# A minibinder against a Chloroflexota nucleoside 2-deoxyribosyltransferase

The target is a nucleoside 2-deoxyribosyltransferase from a Chloroflexota bacterium, a type of enzyme that moves deoxyribose between nucleobases.

Target sequence: MPKIYVAGPLFTEGQRWLLERVDAVCQKAGFETYLPHRDAGLFDRDSDSSFFFQQDLRQLQEAAAVVAVLNGDDVDSGTAWEMGYFYAVKGGPIVGYVHDTRKPHPRAQLNPMVVGSLHALVHDLEALAEVLAGLKKA

The site combines a helix carrying Gly14, Trp17, Leu18, Arg21 and Val25, a loop running from His99 to Pro104, and the start of another helix at Leu125. The 65-residue binder lays its first helix across this surface, while its second helix meets the loop.

Starting binder: ELSYKEEEKAFAVYDFLEYNGYFDKGYESYEEIEFDEEDLYYFLEYNNMSEDEVYYYIDLIFSQQ

Backbone model:
């Protein structure tokens, strides 16, 4: 019952919408998924950041892979942290998805620490689906 | 059911509207949207889209409201 942790920025409606599309691709490829804003839920104000952290951490420890949205001029810090943790405790695989819809800053580039952790880097959902099909067989 | 390419284009249009504040302007329908010409030009060029495709995806976005 392999499970993918779907990582990416969650701050705007558009960001959450994109993550839901990436999540659907993972599910169509035959994986269960953890999607933090869907599955961690809208914890009430009494929940602290430590509770959210422990929830996501447990899911990262149990995940068979990470799929990370890396859009933007710089990778979201929470996403980068989750990738680093997963790499350290599980060794991968981490699949990066970059599909910027606005021209990046001329000096924007993926940090070598982020790139170095990737099993694959894809630029569209069809390529993502192909990589995931390969992981499913493994 | 949208293809993967259509989902990506729908996201691009959604992101364009959100980033440029078009959702905050109080439009009652998508025909009321007045695009900044330079913003639209660069969006179309970067995403390899036509204006017709933009309106198609706007219609999809608003019809899901």
């Amino acid at each position: 019952m392999p499970k993918i942790y779907v990582a990416g920025p969650l701050f705007t409606e558009g960001q959450r919408w994109l993550l839901e599309r990436v999540d659907a691709v993972c599910q169509k490829a035959g994986f269960e998924t953890y999607l933090p804003h869907r599955d961690a839920g809208l914890f009430d104000r009494d929940s602290d950041s430590s509770f959210f952290f422990q929830q996501d951490l447990r899911q990262l420890q149990e995940a068979a892979a990470v799929v990370a949205v890396l859009n933007g001029d710089d990778v979201d810090s929470g996403t980068a942290w989750e990738m680093g943790y997963f790499y350290a405790v599980k060794g991968g695989p981490i699949v990066g998805y970059v599909h910027d819809t606005r021209k990046p800053h001329p000096r924007a580039q993926l940090n070598p620490m982020v790139v170095g952790s990737l099993h694959a880097l894809v630029h569209d959902l069809e390529a993502l689906a192909e990589v995931l099909a390969g992981l499913k067989k493994a | 059911e949208l293809s993967y390419k259509e989902e990506e284009k729908a996201f691009a249009v959604y992101d364009f509207l959100e980033y440029n504040g078009y959702f905050d302007k109080g439009y009652e329908s998508y025909e009321e949207i007045e695009f900044d010409e330079e913003d639209l030009y660069y969006f179309l060029e970067y995403n390899n889209m036509s204006e017709d495709e933009v309106y198609y995806y706007i219609d999809l976005i608003f019809s899901q409201q």

All structures and effects on binding described here come from computation, not experiment. Each design is made from, and compared with, the best one so far, called the parent.

## The target's 99–104 loop and Leu125

With Y46D, the predicted interface is far worse than the parent's. The binder's Tyr46, on helix 2, lies against target residues Thr101 through Pro104, and with aspartate there the model finds no reliable binding arrangement. A short, charged side chain probably cannot cover the loop as the ring does, even with the target's Arg102 and Lys103 nearby.

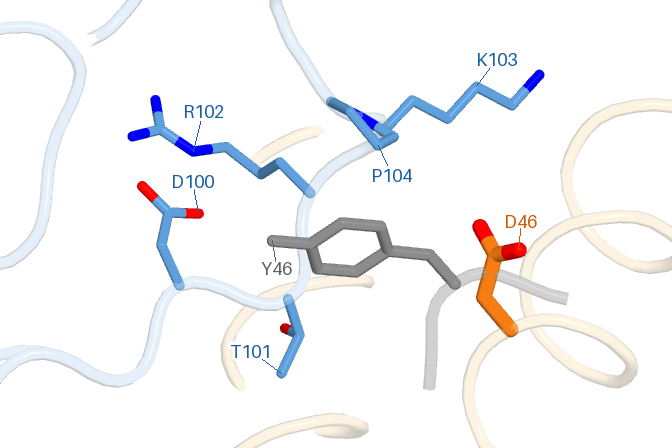
Y46D beside target residues Asp100 to Pro104, with the old side chain in gray, the new one in orange and the target's residues in blue. These views use one predicted model apiece and draw its polar contacts as dashes; the text goes by what most predictions agree on, which may be fewer bonds.

The E8L+F11V+D15H variant loses a great deal of predicted strength. In the parent, Glu8 hydrogen-bonds to the backbone of target Leu125, Phe11 rests on Trp17, Leu18 and Thr101, and Asp15 makes a hydrogen bond to Thr101 and a salt bridge to Arg102. The variant cannot be placed with confidence. It removes two acids and a ring from helix 1 together, so no single substitution can be blamed.

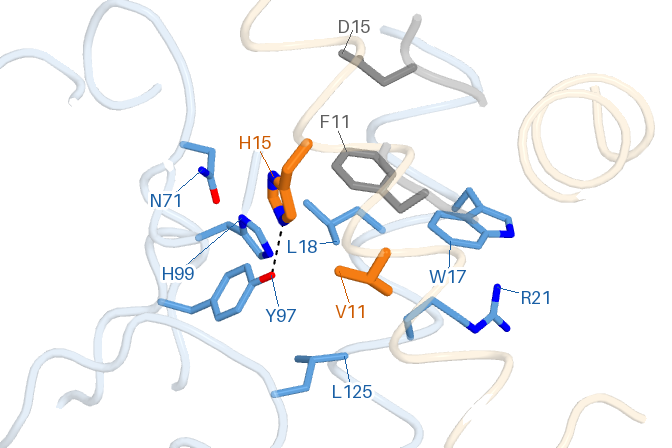
F11V and D15H, with target residues including Trp17, Leu18, Asn71 and His99.

The computed affinity with E8R alone trails the parent's by a wide margin, again without a dependable docked structure. The binder's Glu8 sits close to the target's Asp124, so reversing its charge might look attractive. However, glutamate can accept a hydrogen bond from the Leu125 backbone and arginine's side chain cannot, which may matter more than the repulsion.

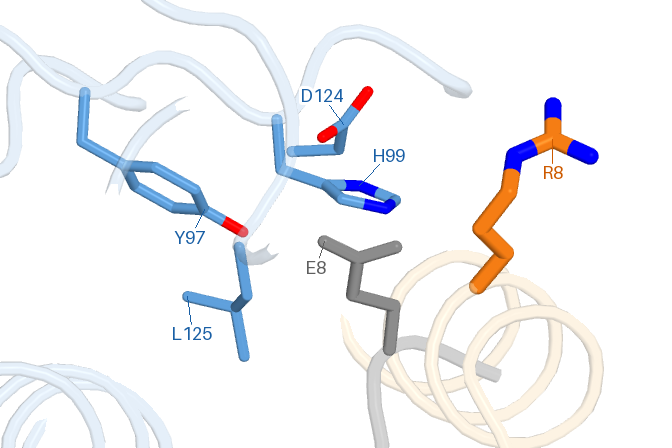
E8R near the target's Tyr97, His99, Asp124 and Leu125.

Swap in E1D+E8F+D15Y and the model gives a much weaker binder, with no settled position on the target. The binder's Glu1 has no lasting contact to lose. The likelier cause is that rings replace the acids at 8 and 15, giving up their polar pairings, though these effects are not separated.

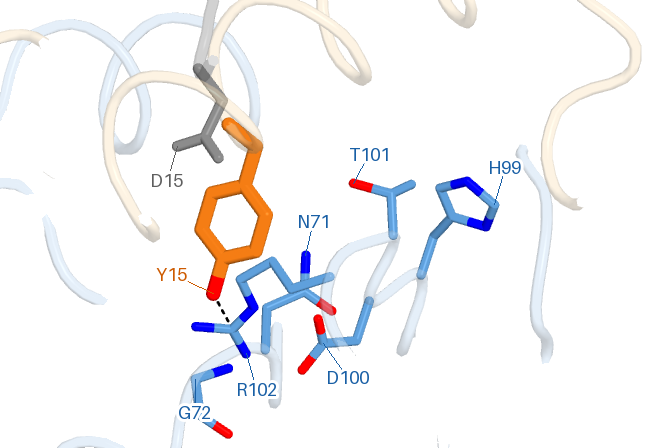
D15Y near the target's Asn71, His99, Thr101 and Arg102.

## The target helix around Gly14 and Trp17

With F11Y, predicted recognition of the target improves. The binder's Tyr11 keeps the phenylalanine's contacts with Trp17, Leu18 and Thr101 and also reaches Gly14, while binder Glu7 gains a salt bridge to Arg21. The hydroxyl has no identified hydrogen-bond partner, so the benefit may come from a slightly fuller fit. This design becomes the parent.

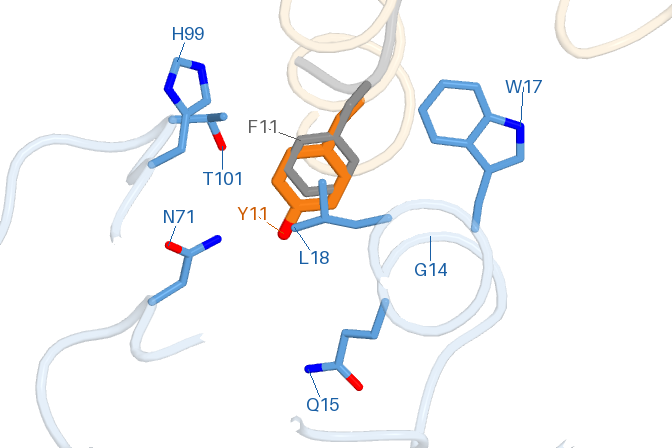
F11Y among the target's Gly14, Trp17, Leu18 and Thr101.

Y14R is a predicted loss for binding. The binder's Tyr14 covers the target's Glu13, Gly14 and Trp17. Arginine keeps the last two but leaves Glu13, forming no salt bridge despite the opposite charge. A flat ring seems to suit the surface over a glycine better than a flexible chain does.

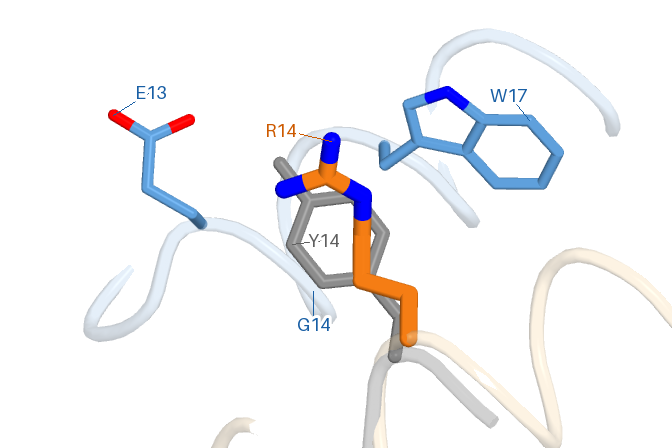
Y14R beside the target's Glu13, Gly14 and Trp17.

The modelled interface for Y11S+D15Y+N47Y is far poorer than the parent's, and no credible complex emerges. Serine removes the binder's ring at 11, while the tyrosines replace Asp15 and Asn47, which hydrogen-bond to target Thr101, the latter through its backbone. All three original residues touch Thr101, so losing the hold on it is a plausible shared cause.

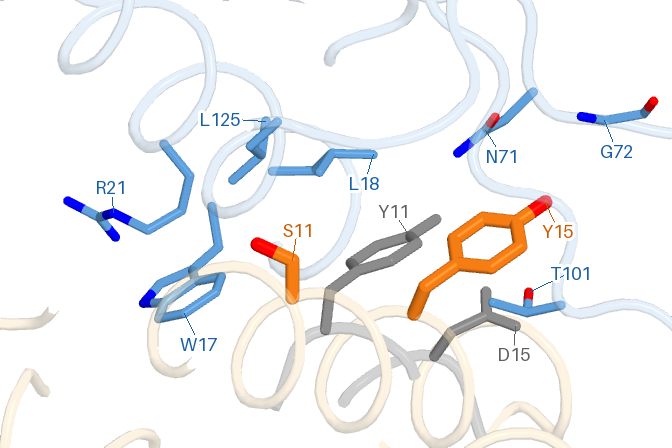
Y11S and D15Y, with target residues including Trp17, Leu18, Asn71 and Thr101.

## The binder's C terminus and target Glu13

The F23I+D39E+Q65R variant gains greatly in computed strength. The binder's Gln65 only grazes the target's Glu13, whereas Arg65 forms a salt bridge with it. Binder positions 23 and 39 make no stable target contact before or after, and binder Asp24 now comes near the like-charged Glu13. The salt bridge is the most visible explanation, but it is not tested alone, and the other substitutions could act through the binder's fold. All three pass into the new parent.

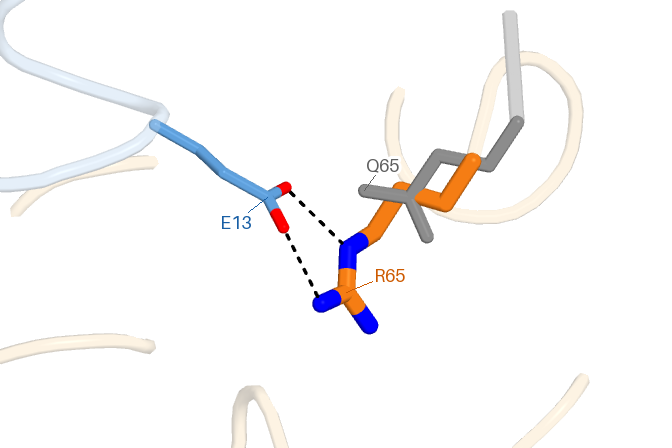
Q65R next to the target's Glu13.

## The patch around Leu125, and the adjoining loop

The expected affinity with Y4F+E7V+E8Q roughly equals the parent's. The binder's Phe4 retains the contacts with Val25, Leu125 and Glu126 and adds Ala129. Val7 gives up the Arg21 salt bridge but touches Leu125. Gln8 keeps the Leu125 backbone hydrogen bond, adds one to Tyr97 and removes the charge beside Asp124. Binder Leu2 also meets Trp17. Gains and losses may cancel, and the parent is retained.

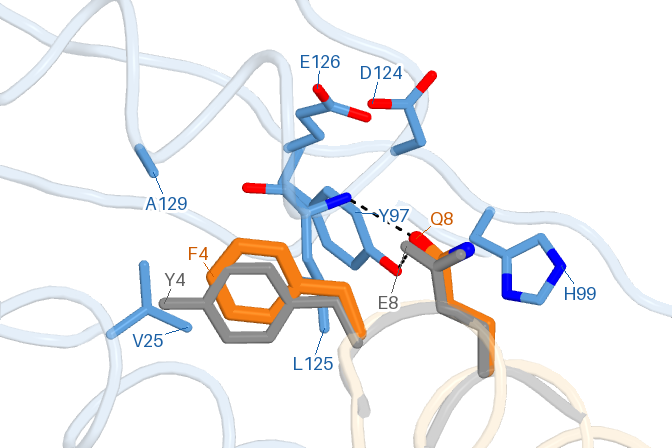
E8Q and Y4F, with target residues including Val25, Tyr97, Asp124, Leu125 and Ala129.

Put in Y4L and the binder ends up weaker in the prediction. Its Leu4 still touches the target's Leu125 and Glu126 but no longer reaches Val25. Small gains elsewhere, such as a hydrogen bond from binder Glu8 to Tyr97, do not compensate. Tyrosine and phenylalanine both span this patch, which suggests that the ring's reach matters.

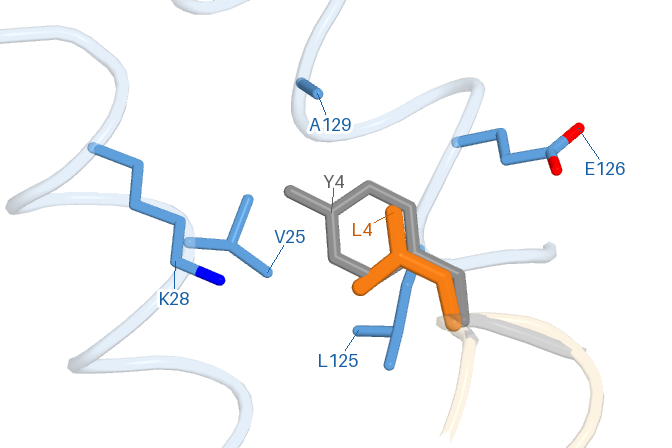
Y4L near the target's Val25, Leu125, Glu126 and Ala129.

With Y46F, modelled recognition continues essentially unaltered. The binder's Phe46 lies on the target's Thr101, Arg102 and Lys103 just as tyrosine does. Set beside the aspartate result, this points to the ring as the useful part and the hydroxyl as dispensable. Tyr46 stays in the parent.

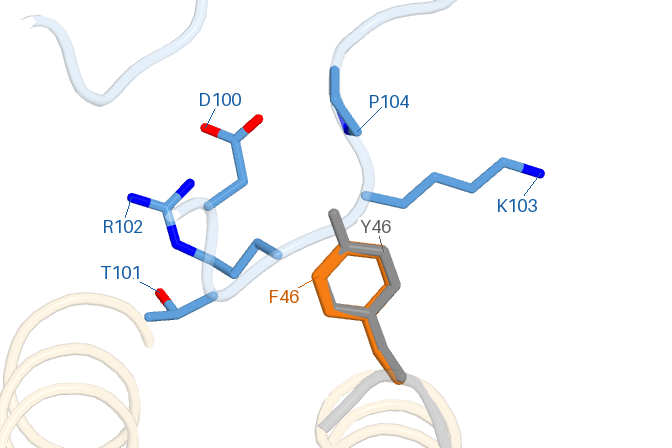
Y46F against target residues Asp100 to Pro104.

E1I+Y4W+E7K is a heavy loss for predicted binding, leaving the binder's placement uncertain. Lysine at binder position 7 replaces the salt-bridge partner of target Arg21 with a like charge, and tryptophan may be too bulky for the Val25 and Leu125 patch. Either could be responsible. Position 1 has no persistent contact in the parent.

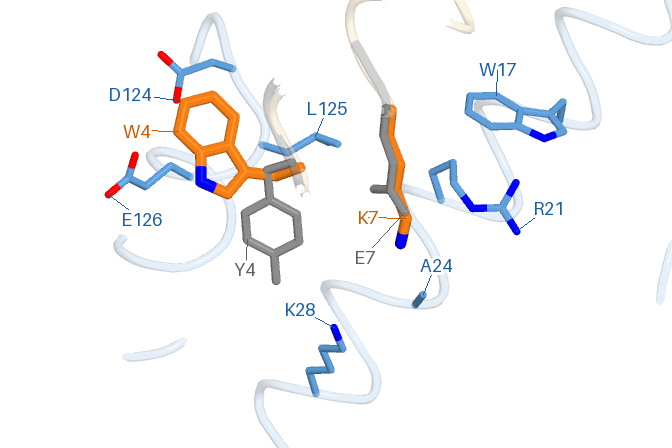
Y4W and E7K laid onto the parent's pose, with target residues including Trp17, Arg21, Lys28 and Leu125.

## From Thr12 to Trp17, and the binder's periphery

The computed interface with E18R is far worse than the parent's and has no trustworthy geometry. The binder's Glu18 hydrogen-bonds to target Thr12 and to the backbone of Glu13 and Gly14. These lie at the start of a helix, where exposed backbone NH groups favor a carboxylate. Arginine presumably cannot fill this capping role.

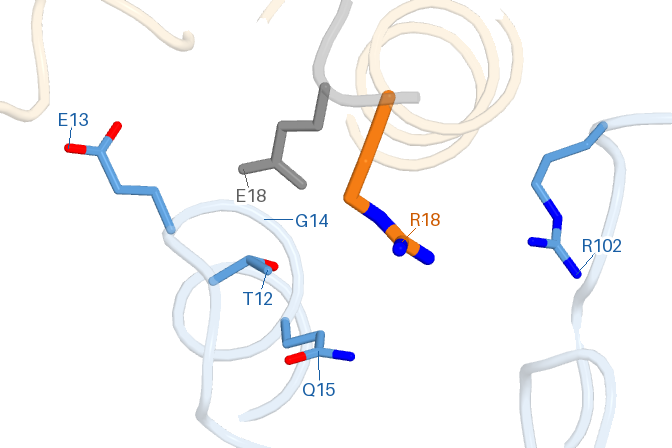
E18R near the target's Thr12, Glu13, Gly14 and Arg102.

The A10V variant gains predicted strength over the parent. Alanine and valine at binder position 10 both touch the target's Trp17, and the added methyl groups probably cover more of its ring. Elsewhere, binder Glu8 gains a hydrogen bond to Tyr97, Arg65 settles against Glu13, and Asp24 is no longer close to that acid. Val10 is carried forward.

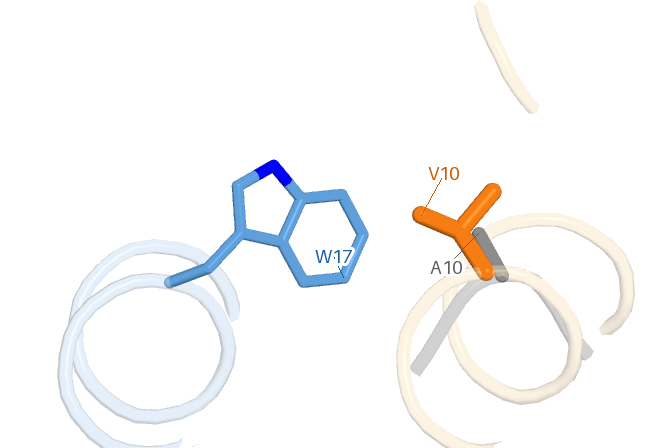
A10V against the target's Trp17.

Predicted affinity with E34D about matches the parent's. This binder loop position has no regular target contact with either acid, so shortening it would be expected to matter little. The substitution is not kept.

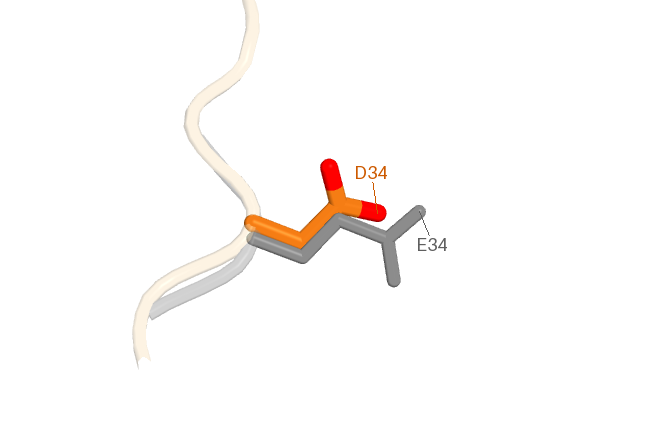
E34D, with no target residue close enough to be drawn.

Swap in Q64M and the design is expected to bind much like the parent. On the binder's helix 3, methionine rests on the target's Trp17, which glutamine only brushes, but binder Asp24 again approaches Glu13. The contacts do not settle whether these changes cancel or are simply minor. The parent stands.

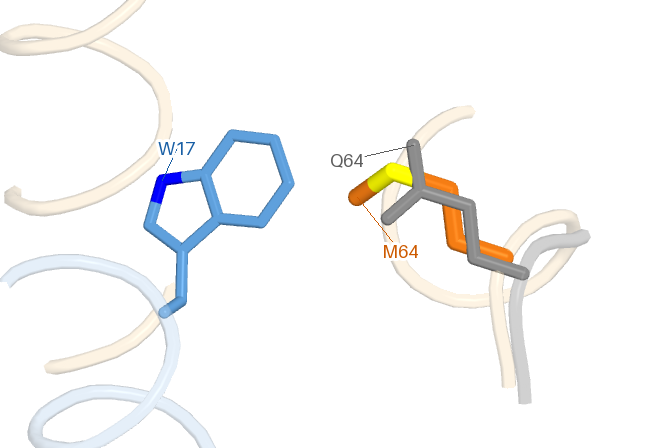
Q64M beside the target's Trp17.

## His99 and Thr101

With E8R+A12I+Y46R, predicted recognition deteriorates sharply. The binder's Arg8 hydrogen-bonds to His99 but loses Tyr97, Asp124 and Leu125. Ile12 adds His99 to alanine's contact with Thr101. Arg46 bonds to the Thr101 backbone but abandons the ring's packing along the loop, and binder Asp15 and Asn47 lose their hydrogen bonds to Thr101. The new bonds apparently cannot replace the old network. The result agrees with E8R alone, but leaves the individual effects of A12I and Y46R unknown.

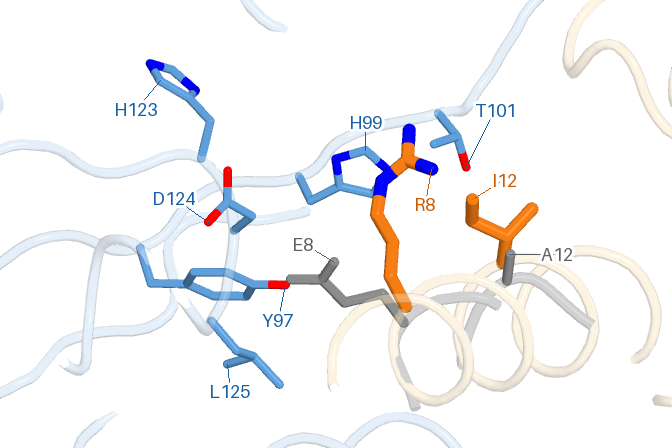
E8R and A12I, with target residues including Tyr97, His99, Thr101, Asp124 and Leu125.

## What the target wants from a binder

The best design overall carries A10V+F11Y+F23I+D39E+Q65R. Its predicted binding is far better than the starting binder's, and its interface is modelled with confidence.

Final binder: ELSYKEEEKVYAVYDFLEYNGYIDKGYESYEEIEFDEEELYYFLEYNNMSEDEVYYYIDLIFSQR

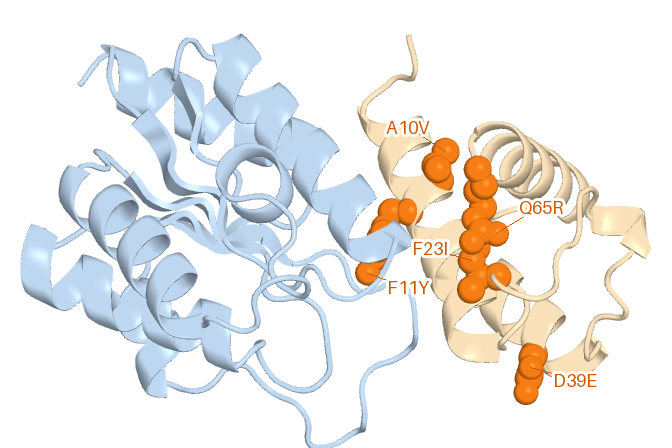
The final complex, with the target in pale blue, the binder in pale orange and the side chains that differ from the start as orange spheres.

The predictions favor rings at four binder positions: 4 across the target's Val25 and Leu125, 11 between Trp17, Leu18 and Thr101, 14 over Gly14, and 46 along the Thr101 to Pro104 loop. Tyrosine is preferred to phenylalanine at 11, while either serves at 46 and apparently at 4. Valine is preferred to alanine at 10, against Trp17.

They also favor keeping the binder's hydrogen-bond acceptors at the start of two target helices: Glu18 at Glu13 and Gly14, and Glu8, or possibly glutamine, at Leu125. Asp15 and Asn47 holding Thr101, Glu7 pairing with Arg21 and Arg65 pairing with Glu13 complete the modelled interface, although none is tested alone.

The predictions argue against arginine at binder positions 8, 14 and 18, aspartate at 46 and leucine at 4. On this target, a nearby opposite charge appears to be a poor reason to give up a well-seated ring or a hydrogen bond to the backbone.